# Substitutions in an antibody Fv against a cyanobacterial sensor histidine kinase

The starting design is an antibody Fv of 220 residues that has no settled position on its target, a two-component sensor histidine kinase from Cyanophyceae. The target sequence may cover just one domain of that protein. Nothing here is measured at the bench: the structures and all changes in binding are computed predictions.

Target sequence: MSRFLYETSISYKGYLIIPFLLARMGGQMIYSYALLAEEGYKNDLHKAINPSEICSNNLKEMIKIAQQHINEQEKSSDLEKNDYFEERYTYQNNLIIIHQEYQKCFYDHYPPNELRNIAAPTLFLDANDCMNWIQQKLSRHQVKWA

Starting design: VH: DVQLQESGPSLVKPSQTLSLTCSVTGDSVDSDAYSWIRKFPGNRLEYMGYVSLSGSTYYNPSLKSRISITRDTSKNQYYLDLNSVTTEDTATYYCANYGLEYWGQGTLVTVSA VL: DIVLTQSPATLSVTPGNSVSLSCRASQSVSNFFHWYQQKSHESPRLLIKAASELSSGIPSRFSGSGSGTDFTLSINSVETEDFGMYFCQQGRRNPLTFGGGTKLEIK

The two are predicted to dock like this:
Amino acid sequence: MSRFLYETSISYKGYLIIPFLLARMGGQMIYSYALLAEEGYKNDLHKAINPSEICSNNLKEMIKIAQQHINEQEKSSDLEKNDYFEERYTYQNNLIIIHQEYQKCFYDHYPPNELRNIAAPTLFLDANDCMNWIQQKLSRHQVKWA
Amino acid sequence: DVQLQESGPSLVKPSQTLSLTCSVTGDSVDSDAYSWIRKFPGNRLEYMGYVSLSGSTYYNPSLKSRISITRDTSKNQYYLDLNSVTTEDTATYYCANYGLEYWGQGTLVTVSA
Amino acid sequence: DIVLTQSPATLSVTPGNSVSLSCRASQSVSNFFHWYQQKSHESPRLLIKAASELSSGIPSRFSGSGSGTDFTLSINSVETEDFGMYFCQQGRRNPLTFGGGTKLEIK
Repeated sequence: MSRFLYETSISYKGYLIIPFLLARMGGQMIYSYALLAEEGYKNDLHKAINPSEICSNNLKEMIKIAQQHINEQEKSSDLEKNDYFEERYTYQNNLIIIHQEYQKCFYDHYPPNELRNIAAPTLFLDANDCMNWIQQKLSRHQVKWA
Repeated sequence: DVQLQESGPSLVKPSQTLSLTCSVTGDSVDSDAYSWIRKFPGNRLEYMGYVSLSGSTYYNPSLKSRISITRDTSKNQYYLDLNSVTTEDTATYYCANYGLEYWGQGTLVTVSA
Repeated sequence: DIVLTQSPATLSVTPGNSVSLSCRASQSVSNFFHWYQQKSHESPRLLIKAASELSSGIPSRFSGSGSGTDFTLSINSVETEDFGMYFCQQGRRNPLTFGGGTKLEIK
């Protein structure tokens, strides 16, 4: 079953690099990647699938290729104080990204096979409340489909 | 042992859609990425595109919006649709896995008025 | 697109002699480079994968070498069943591309 490998994702210069298995070749795994951009749809690379068009049979090399492509965008290399993707979790192969802004917490939620944000527009007081609510939501959904 | 077999018409008229089926046995069609390749008269091979493990697709820019590759996991098949064909689309069409390790036998499709 | 240039286009050889086929890529493909044989009325057959790895069931008289942009397929002591077309192919960058082929024929 194919899915995004959210657990192997790397945050880099305002992007989240998300590897996935593209194919097999001679018993070797062939990887590709997707990008999420902190600017969302204002950034042409948001949700782009392998804009470098290069694949690799090595996960670490695939990440390096993605990083090099990001570097070629001539984007300012300012050190950001707040990493948009820093507080992220995986749960049952879902990606959860937590955003803390003063007294409010909200989240993004990406399912295992799709880069479609399905998060509810709900605000929480802290990240623990957000994660507990999400875990309960995923458990009920899993039961409904079993 | 993975086996692939193309099926579809051998003759298509210009401006019609060329539709081919690849039947996969020995593996699930969603356990690898699967491709279409064609060989023109004169021995030129062209990679047409693939459907990935996730069901996403890649198409050769040379075919632009004329090509569609789809799959049906319940039938263990994947498909090629090539729209608006001309005589220049006359070729032997092959299905294969992404790594091009396993090929179908090929099917000659002639586009002629 | 990465262009693969095969040379020569036709190679005539007496069985028992050895030959080398050349393929040059317009930009580096690392070792994501493969060789195929195609005989008349058959599908392509993978000979060499990853520049130098012999595919299962392929006789040891076939070998591949090279990396980056320059690749060679060698056939030591050509046999009568070896005659046909040979194609190189790169898998590094989409679209995947093939060389124009080398026809190996009896001298």

Binder residues carry the prefix H: for the heavy chain or L: for the light chain, and residues without a prefix belong to the target. Numbering is sequential along each chain and follows no antibody scheme. Each round modifies the best design so far, called the reference, and is compared with it.

## Round 1: L:R92H and L:N94F

With L:R92H and L:N94F together in CDR-L3, predicted binding is reduced. A long cationic arginine becomes a shorter, mostly neutral histidine, and a polar amide becomes a hydrophobic ring. Neither design is placed reliably on the target, so contacts cannot explain the loss or divide it between the substitutions. The starting design remains the reference.

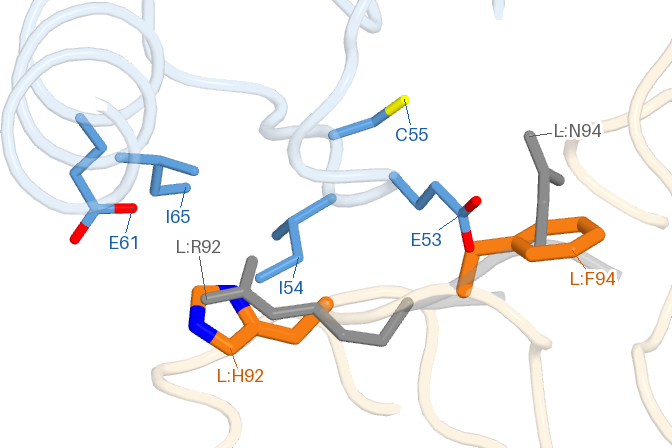
L:R92H and L:N94F with target Glu53, Ile54, Cys55, Glu61 and Ile65, with old side chains in gray, new ones in orange and target residues in blue. The close-ups each come from a single predicted structure, whose polar contacts are dashed; the text counts only contacts that most of the models share.

## Round 2: L:F32N

The CDR-L1 substitution L:F32N underperforms in silico. It trades a broad aromatic surface for a small polar group. The ring may offer useful packing, but with the placement uncertain before and after, this is an inference from chemistry alone. L:Phe32 stays.

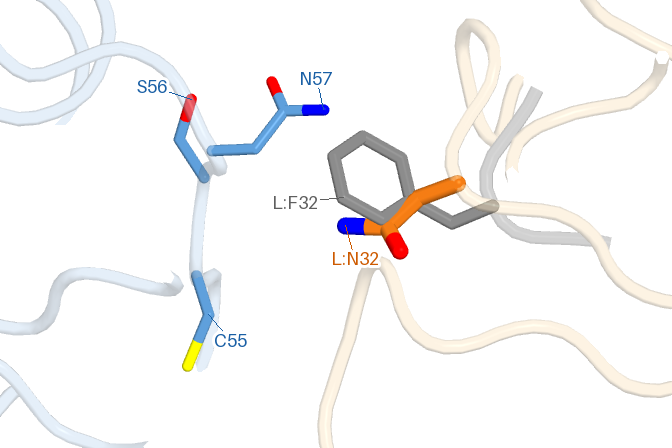
L:F32N with target Cys55, Ser56 and Asn57.

## Round 3: L:R92F

On its own, L:R92F reduces predicted binding. Phenylalanine keeps this CDR-L3 side chain large but removes its charge and its hydrogen-bond donors. There are no dependable contacts to compare, although the result suggests that bulk cannot stand in for arginine. The substitution is dropped.

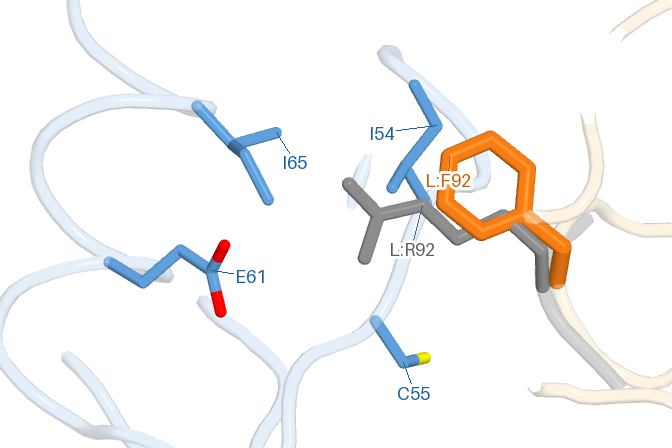
L:R92F with target Ile54, Cys55, Glu61 and Ile65.

## Round 4: L:R92F and L:N94S

Pairing L:R92F with L:N94S also underperforms the reference in silico. Serine is smaller than asparagine and still polar, and whatever it contributes does not rescue the phenylalanine variant. The Fv still lacks a well-defined site, and neither substitution is kept.

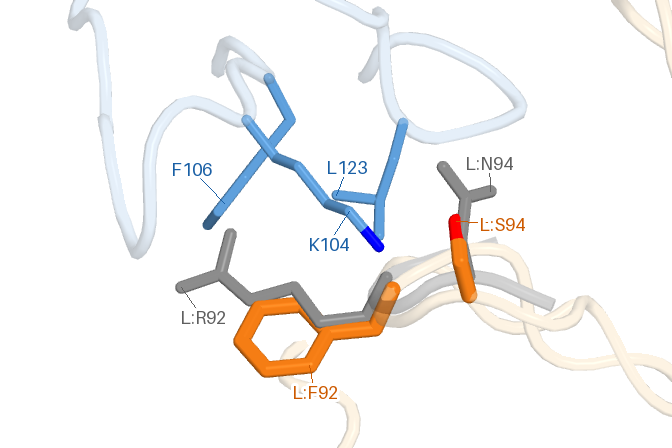
L:R92F and L:N94S with target Lys104, Phe106 and Leu123, the old binder laid onto the new pose.

## Round 5: L:R92K

Predicted binding is reduced by L:R92K. Lysine preserves the positive charge and a flexible stem, but ends in a compact amine where arginine has a flat guanidinium group. The geometry of the complex remains uncertain, yet charge alone appears insufficient here, and arginine's reach or hydrogen bonding may matter too. The reference is unchanged.

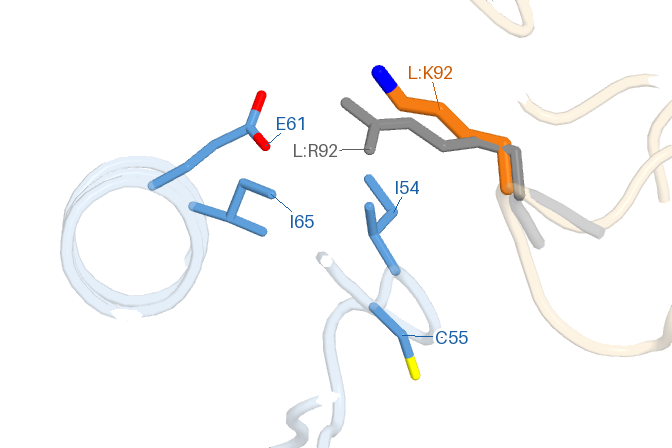
L:R92K with target Ile54, Cys55, Glu61 and Ile65.

## Round 6: L:R92D

Reversing the charge with L:R92D reduces predicted binding, again with no trustworthy interface to inspect. Aspartate is both acidic and much shorter than arginine. Aromatic, basic and acidic replacements have each now lost as single substitutions, which suggests a preference for arginine itself. L:Arg92 is retained.

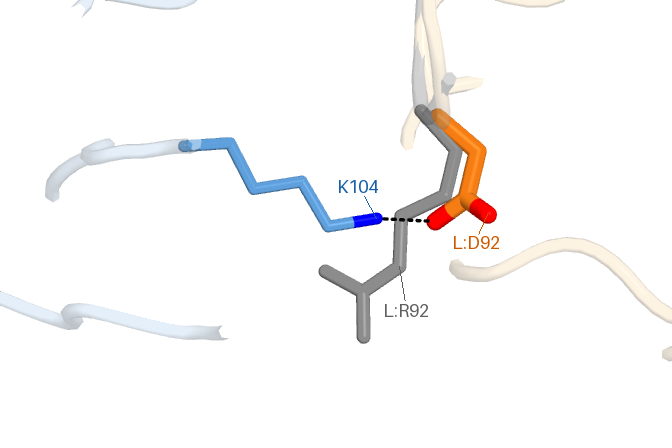
L:R92D with target Lys104, the old binder laid onto the new pose.

## Round 7: H:Y50V and H:E101W

The combination of H:Y50V in CDR-H2 and H:E101W in CDR-H3 underperforms in silico. One loop exchanges an aromatic ring for a short branched side chain, while the other exchanges a carboxylate for a bulky indole. Either could be responsible, and the modelled complex is too uncertain to decide. Both are discarded.

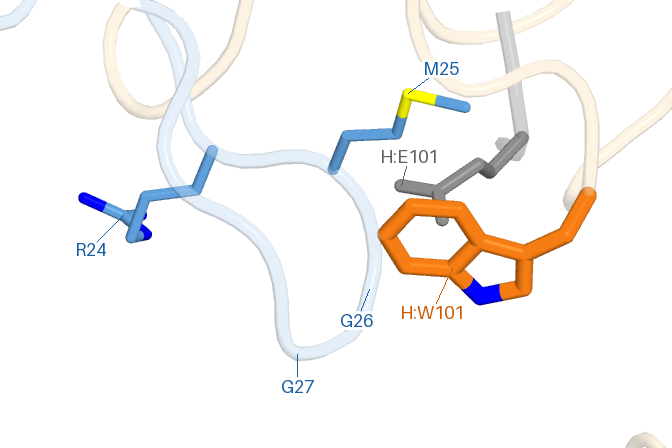
H:E101W with target Arg24, Met25, Gly26 and Gly27.

## Round 8: H:Y50I and H:Y98Q

When H:Y50I and H:Y98Q are made together, predicted binding is reduced. The pair removes tyrosines from CDR-H2 and CDR-H3. Tyrosine often serves antibodies well because it can both pack and hydrogen-bond, so losing these rings is a plausible cost, though no reliable contacts confirm it. The reference keeps both tyrosines.

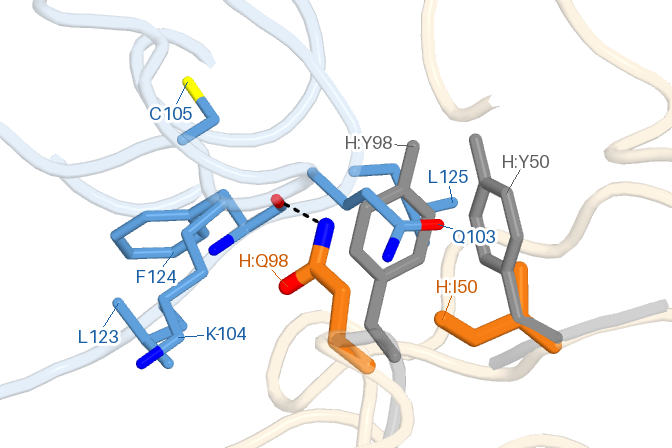
H:Y50I and H:Y98Q with target Gln103, Lys104, Cys105, Leu123, Phe124 and Leu125, the old binder laid onto the new pose.

## Round 9: H:A33G and H:Y98F

A variant carrying H:A33G and H:Y98F underperforms in silico. It lacks only a methyl group in CDR-H1 and a hydroxyl in CDR-H3, although glycine can also loosen a loop. Its position on the target is unresolved, and the two effects cannot be separated. The starting design is still the reference.

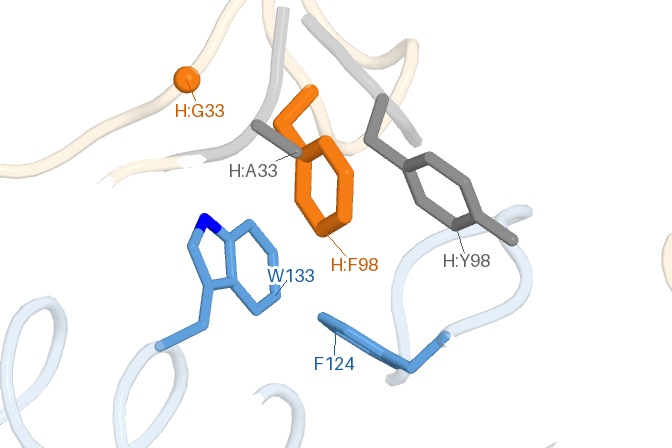
H:A33G and H:Y98F with target Phe124 and Trp133, the old binder laid onto the new pose.

## Round 10: H:S56Y

With H:S56Y in CDR-H2, predicted binding is greatly improved. The serine version has no dependable placement, whereas the new tyrosine rests against Ile49 in a target loop.

An aromatic ring reaches much farther than serine and presents a flat face that suits isoleucine's branched hydrocarbon. This hydrophobic contact plausibly helps the Fv settle into one orientation. H:Tyr56 is carried forward in the new reference.

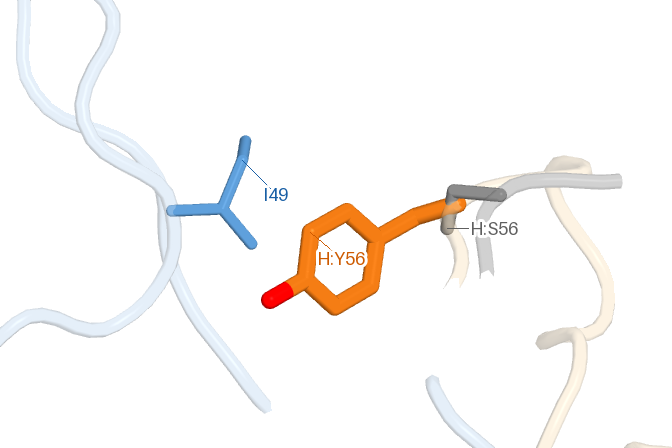
H:S56Y with target Ile49.

## Round 11: H:S54M

H:S54M, in the same loop, outperforms the reference in silico by a wide margin. H:Ser54 only grazes target Ser2 and Phe20. H:Met54 lies against Ser2, Arg3 and Phe4 at the start of the target chain, strand residue Phe20 and loop residue Asn113.

Methionine is long, flexible and largely nonpolar, so it can follow an uneven surface, and its sulfur interacts favorably with aromatic rings. The gain probably comes from filling space beside the phenylalanines that serine leaves empty. The reference now includes both H:Met54 and H:Tyr56.

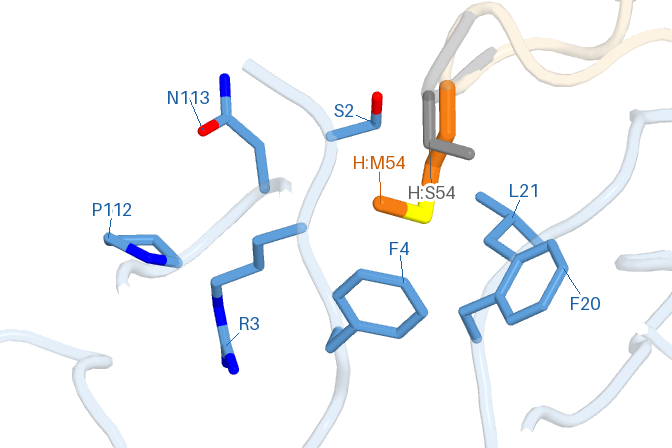
H:S54M with target Ser2, Arg3, Phe4, Phe20, Leu21, Pro112 and Asn113.

## Round 12: H:L53S and L:N94L

Together, H:L53S in CDR-H2 and L:N94L in CDR-L3 improve predicted binding. H:Leu53 sits against target Ser2 and Leu21 and shares a main-chain hydrogen bond with Leu22. H:Ser53 gives these up for a hydrogen bond to Ser2. On the light chain, L:Leu94 preserves the backbone-to-backbone hydrogen bond with target Glu53 but loses the packing that asparagine makes there.

Other contacts shift as well. H:Asp32 gains packing against target Ala23, H:Ala33 moves its contact from Ala23 to Leu22, and H:Tyr56 adds a hydrogen bond to the Leu115 backbone. A smaller residue at H:53 may let the heavy-chain loops seat better, but neither substitution is tested alone, so the credit belongs to the pair. Both enter the reference.

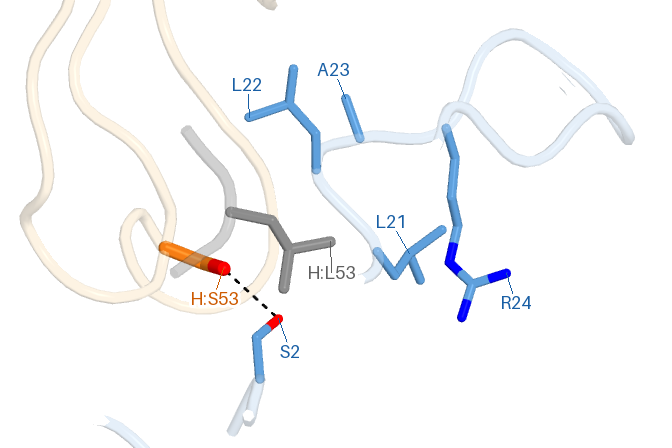
H:L53S with target Ser2, Leu21, Leu22, Ala23 and Arg24.

## Round 13: L:L94W

Predicted binding is sharply reduced by L:L94W. Tryptophan makes the same main-chain hydrogen bond to target Glu53 as leucine, so the local contact does not explain the drop.

The differences appear on the heavy chain, where H:Asp32 loses its packing with target Ala23 and H:Ala33 with Leu22. H:Ser53 now bonds to Ser2 through its backbone and turns its side-chain hydrogen bond to the backbone of Leu21. One possible reading is that accommodating the large indole shifts the whole Fv without adding packing of its own. L:Leu94 stays.

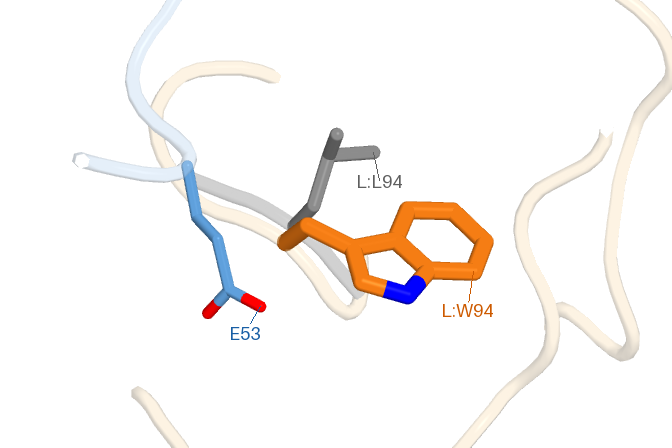
L:L94W with target Glu53.

## Round 14: H:S53T and L:R93T

The double substitution H:S53T and L:R93T underperforms in silico. H:Thr53, with its added methyl group, hydrogen-bonds to the backbone of target Leu21 instead of to Ser2. In CDR-L3, L:Arg93 lies against target Ile54, while the shorter L:Thr93 only brushes Glu53 and Ile54.

Elsewhere, L:Leu94 gains packing with target Glu53, but H:Asp32 loses it with Ala23, as does framework residue L:Leu46 with Met25. Poorer coverage of Ile54 or a changed heavy-chain fit could account for the result, and neither substitution is isolated. Both are dropped.

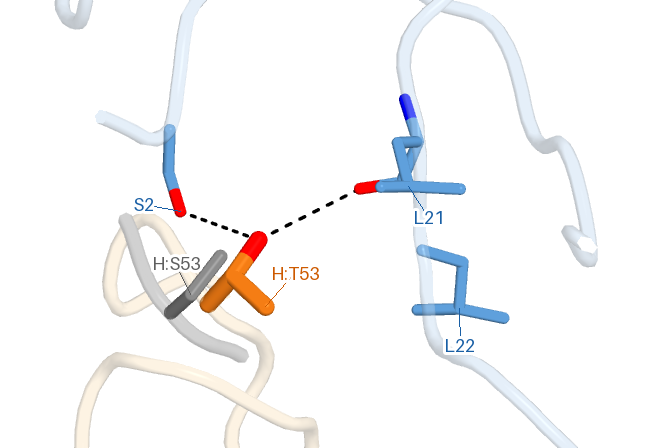
H:S53T with target Ser2, Leu21 and Leu22.

## The resulting design

The best design overall is the reference from round 12, carrying H:L53S, H:S54M, H:S56Y and L:N94L. Its predicted binding is greatly improved over the start, and its interface is modelled with confidence.

Final design: VH: DVQLQESGPSLVKPSQTLSLTCSVTGDSVDSDAYSWIRKFPGNRLEYMGYVSSMGYTYYNPSLKSRISITRDTSKNQYYLDLNSVTTEDTATYYCANYGLEYWGQGTLVTVSA VL: DIVLTQSPATLSVTPGNSVSLSCRASQSVSNFFHWYQQKSHESPRLLIKAASELSSGIPSRFSGSGSGTDFTLSINSVETEDFGMYFCQQGRRLPLTFGGGTKLEIK

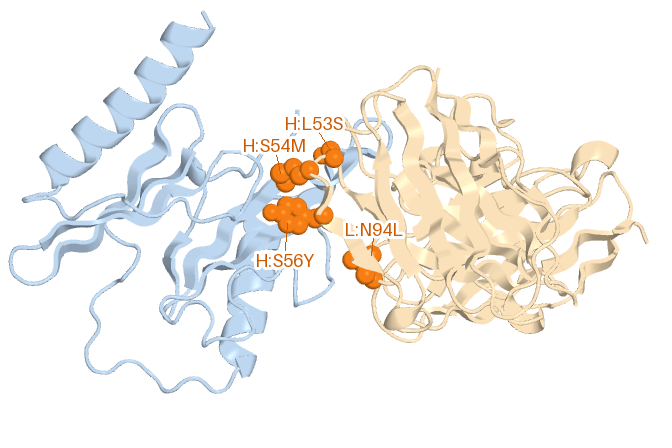
The whole final complex, with the target in pale blue, the binder in pale orange and the side chains that differ from the start as orange spheres.

## What this target wants from a binder

The predictions most clearly favor large side chains with nonpolar surface at two CDR-H2 positions, each supported by a single substitution. Flexible H:Met54 fits the patch around target Phe4 and Phe20. Aromatic H:Tyr56 covers Phe4 and Ile49 while hydrogen-bonding to the Leu115 backbone. Small, polar H:Ser53 is favored beside them, though that evidence comes jointly with L:Leu94.

Along the target strand, the modelled interface uses residues present from the start. H:Ala33 and H:Tyr50 meet Leu22, and H:Tyr98 spans Leu22, Ala23 and Ile30. Target Met25 is surrounded by H:Glu101, L:His34, L:Leu46 and L:Lys49. The acidic H:Asp32 and H:Glu101 hydrogen-bond to the backbones of Arg24 and Gly26, respectively. Support for these individual side chains is weaker, since they are changed only in pairs or not at all.

On the light chain, the predictions favor keeping arginine at L:92. In the final complex it packs against target Ile54, hydrogen-bonds to the Cys55 backbone and forms a salt bridge with helix residue Glu61. That combination may explain why even lysine falls short, although the replacements are tested before the Fv has a settled site. The ring of L:Phe32 rests on target Ser56 and Asn57, the long L:Arg93 adds cover for Ile54, and L:Leu94 holds Glu53 through its main chain.

The computed outcomes argue against tryptophan at L:94, asparagine at L:32, and phenylalanine, lysine or aspartate at L:92. With less certainty about the individual culprits, they also disfavor the paired changes that remove H:Tyr50 or H:Tyr98, and threonines at H:53 and L:93 together.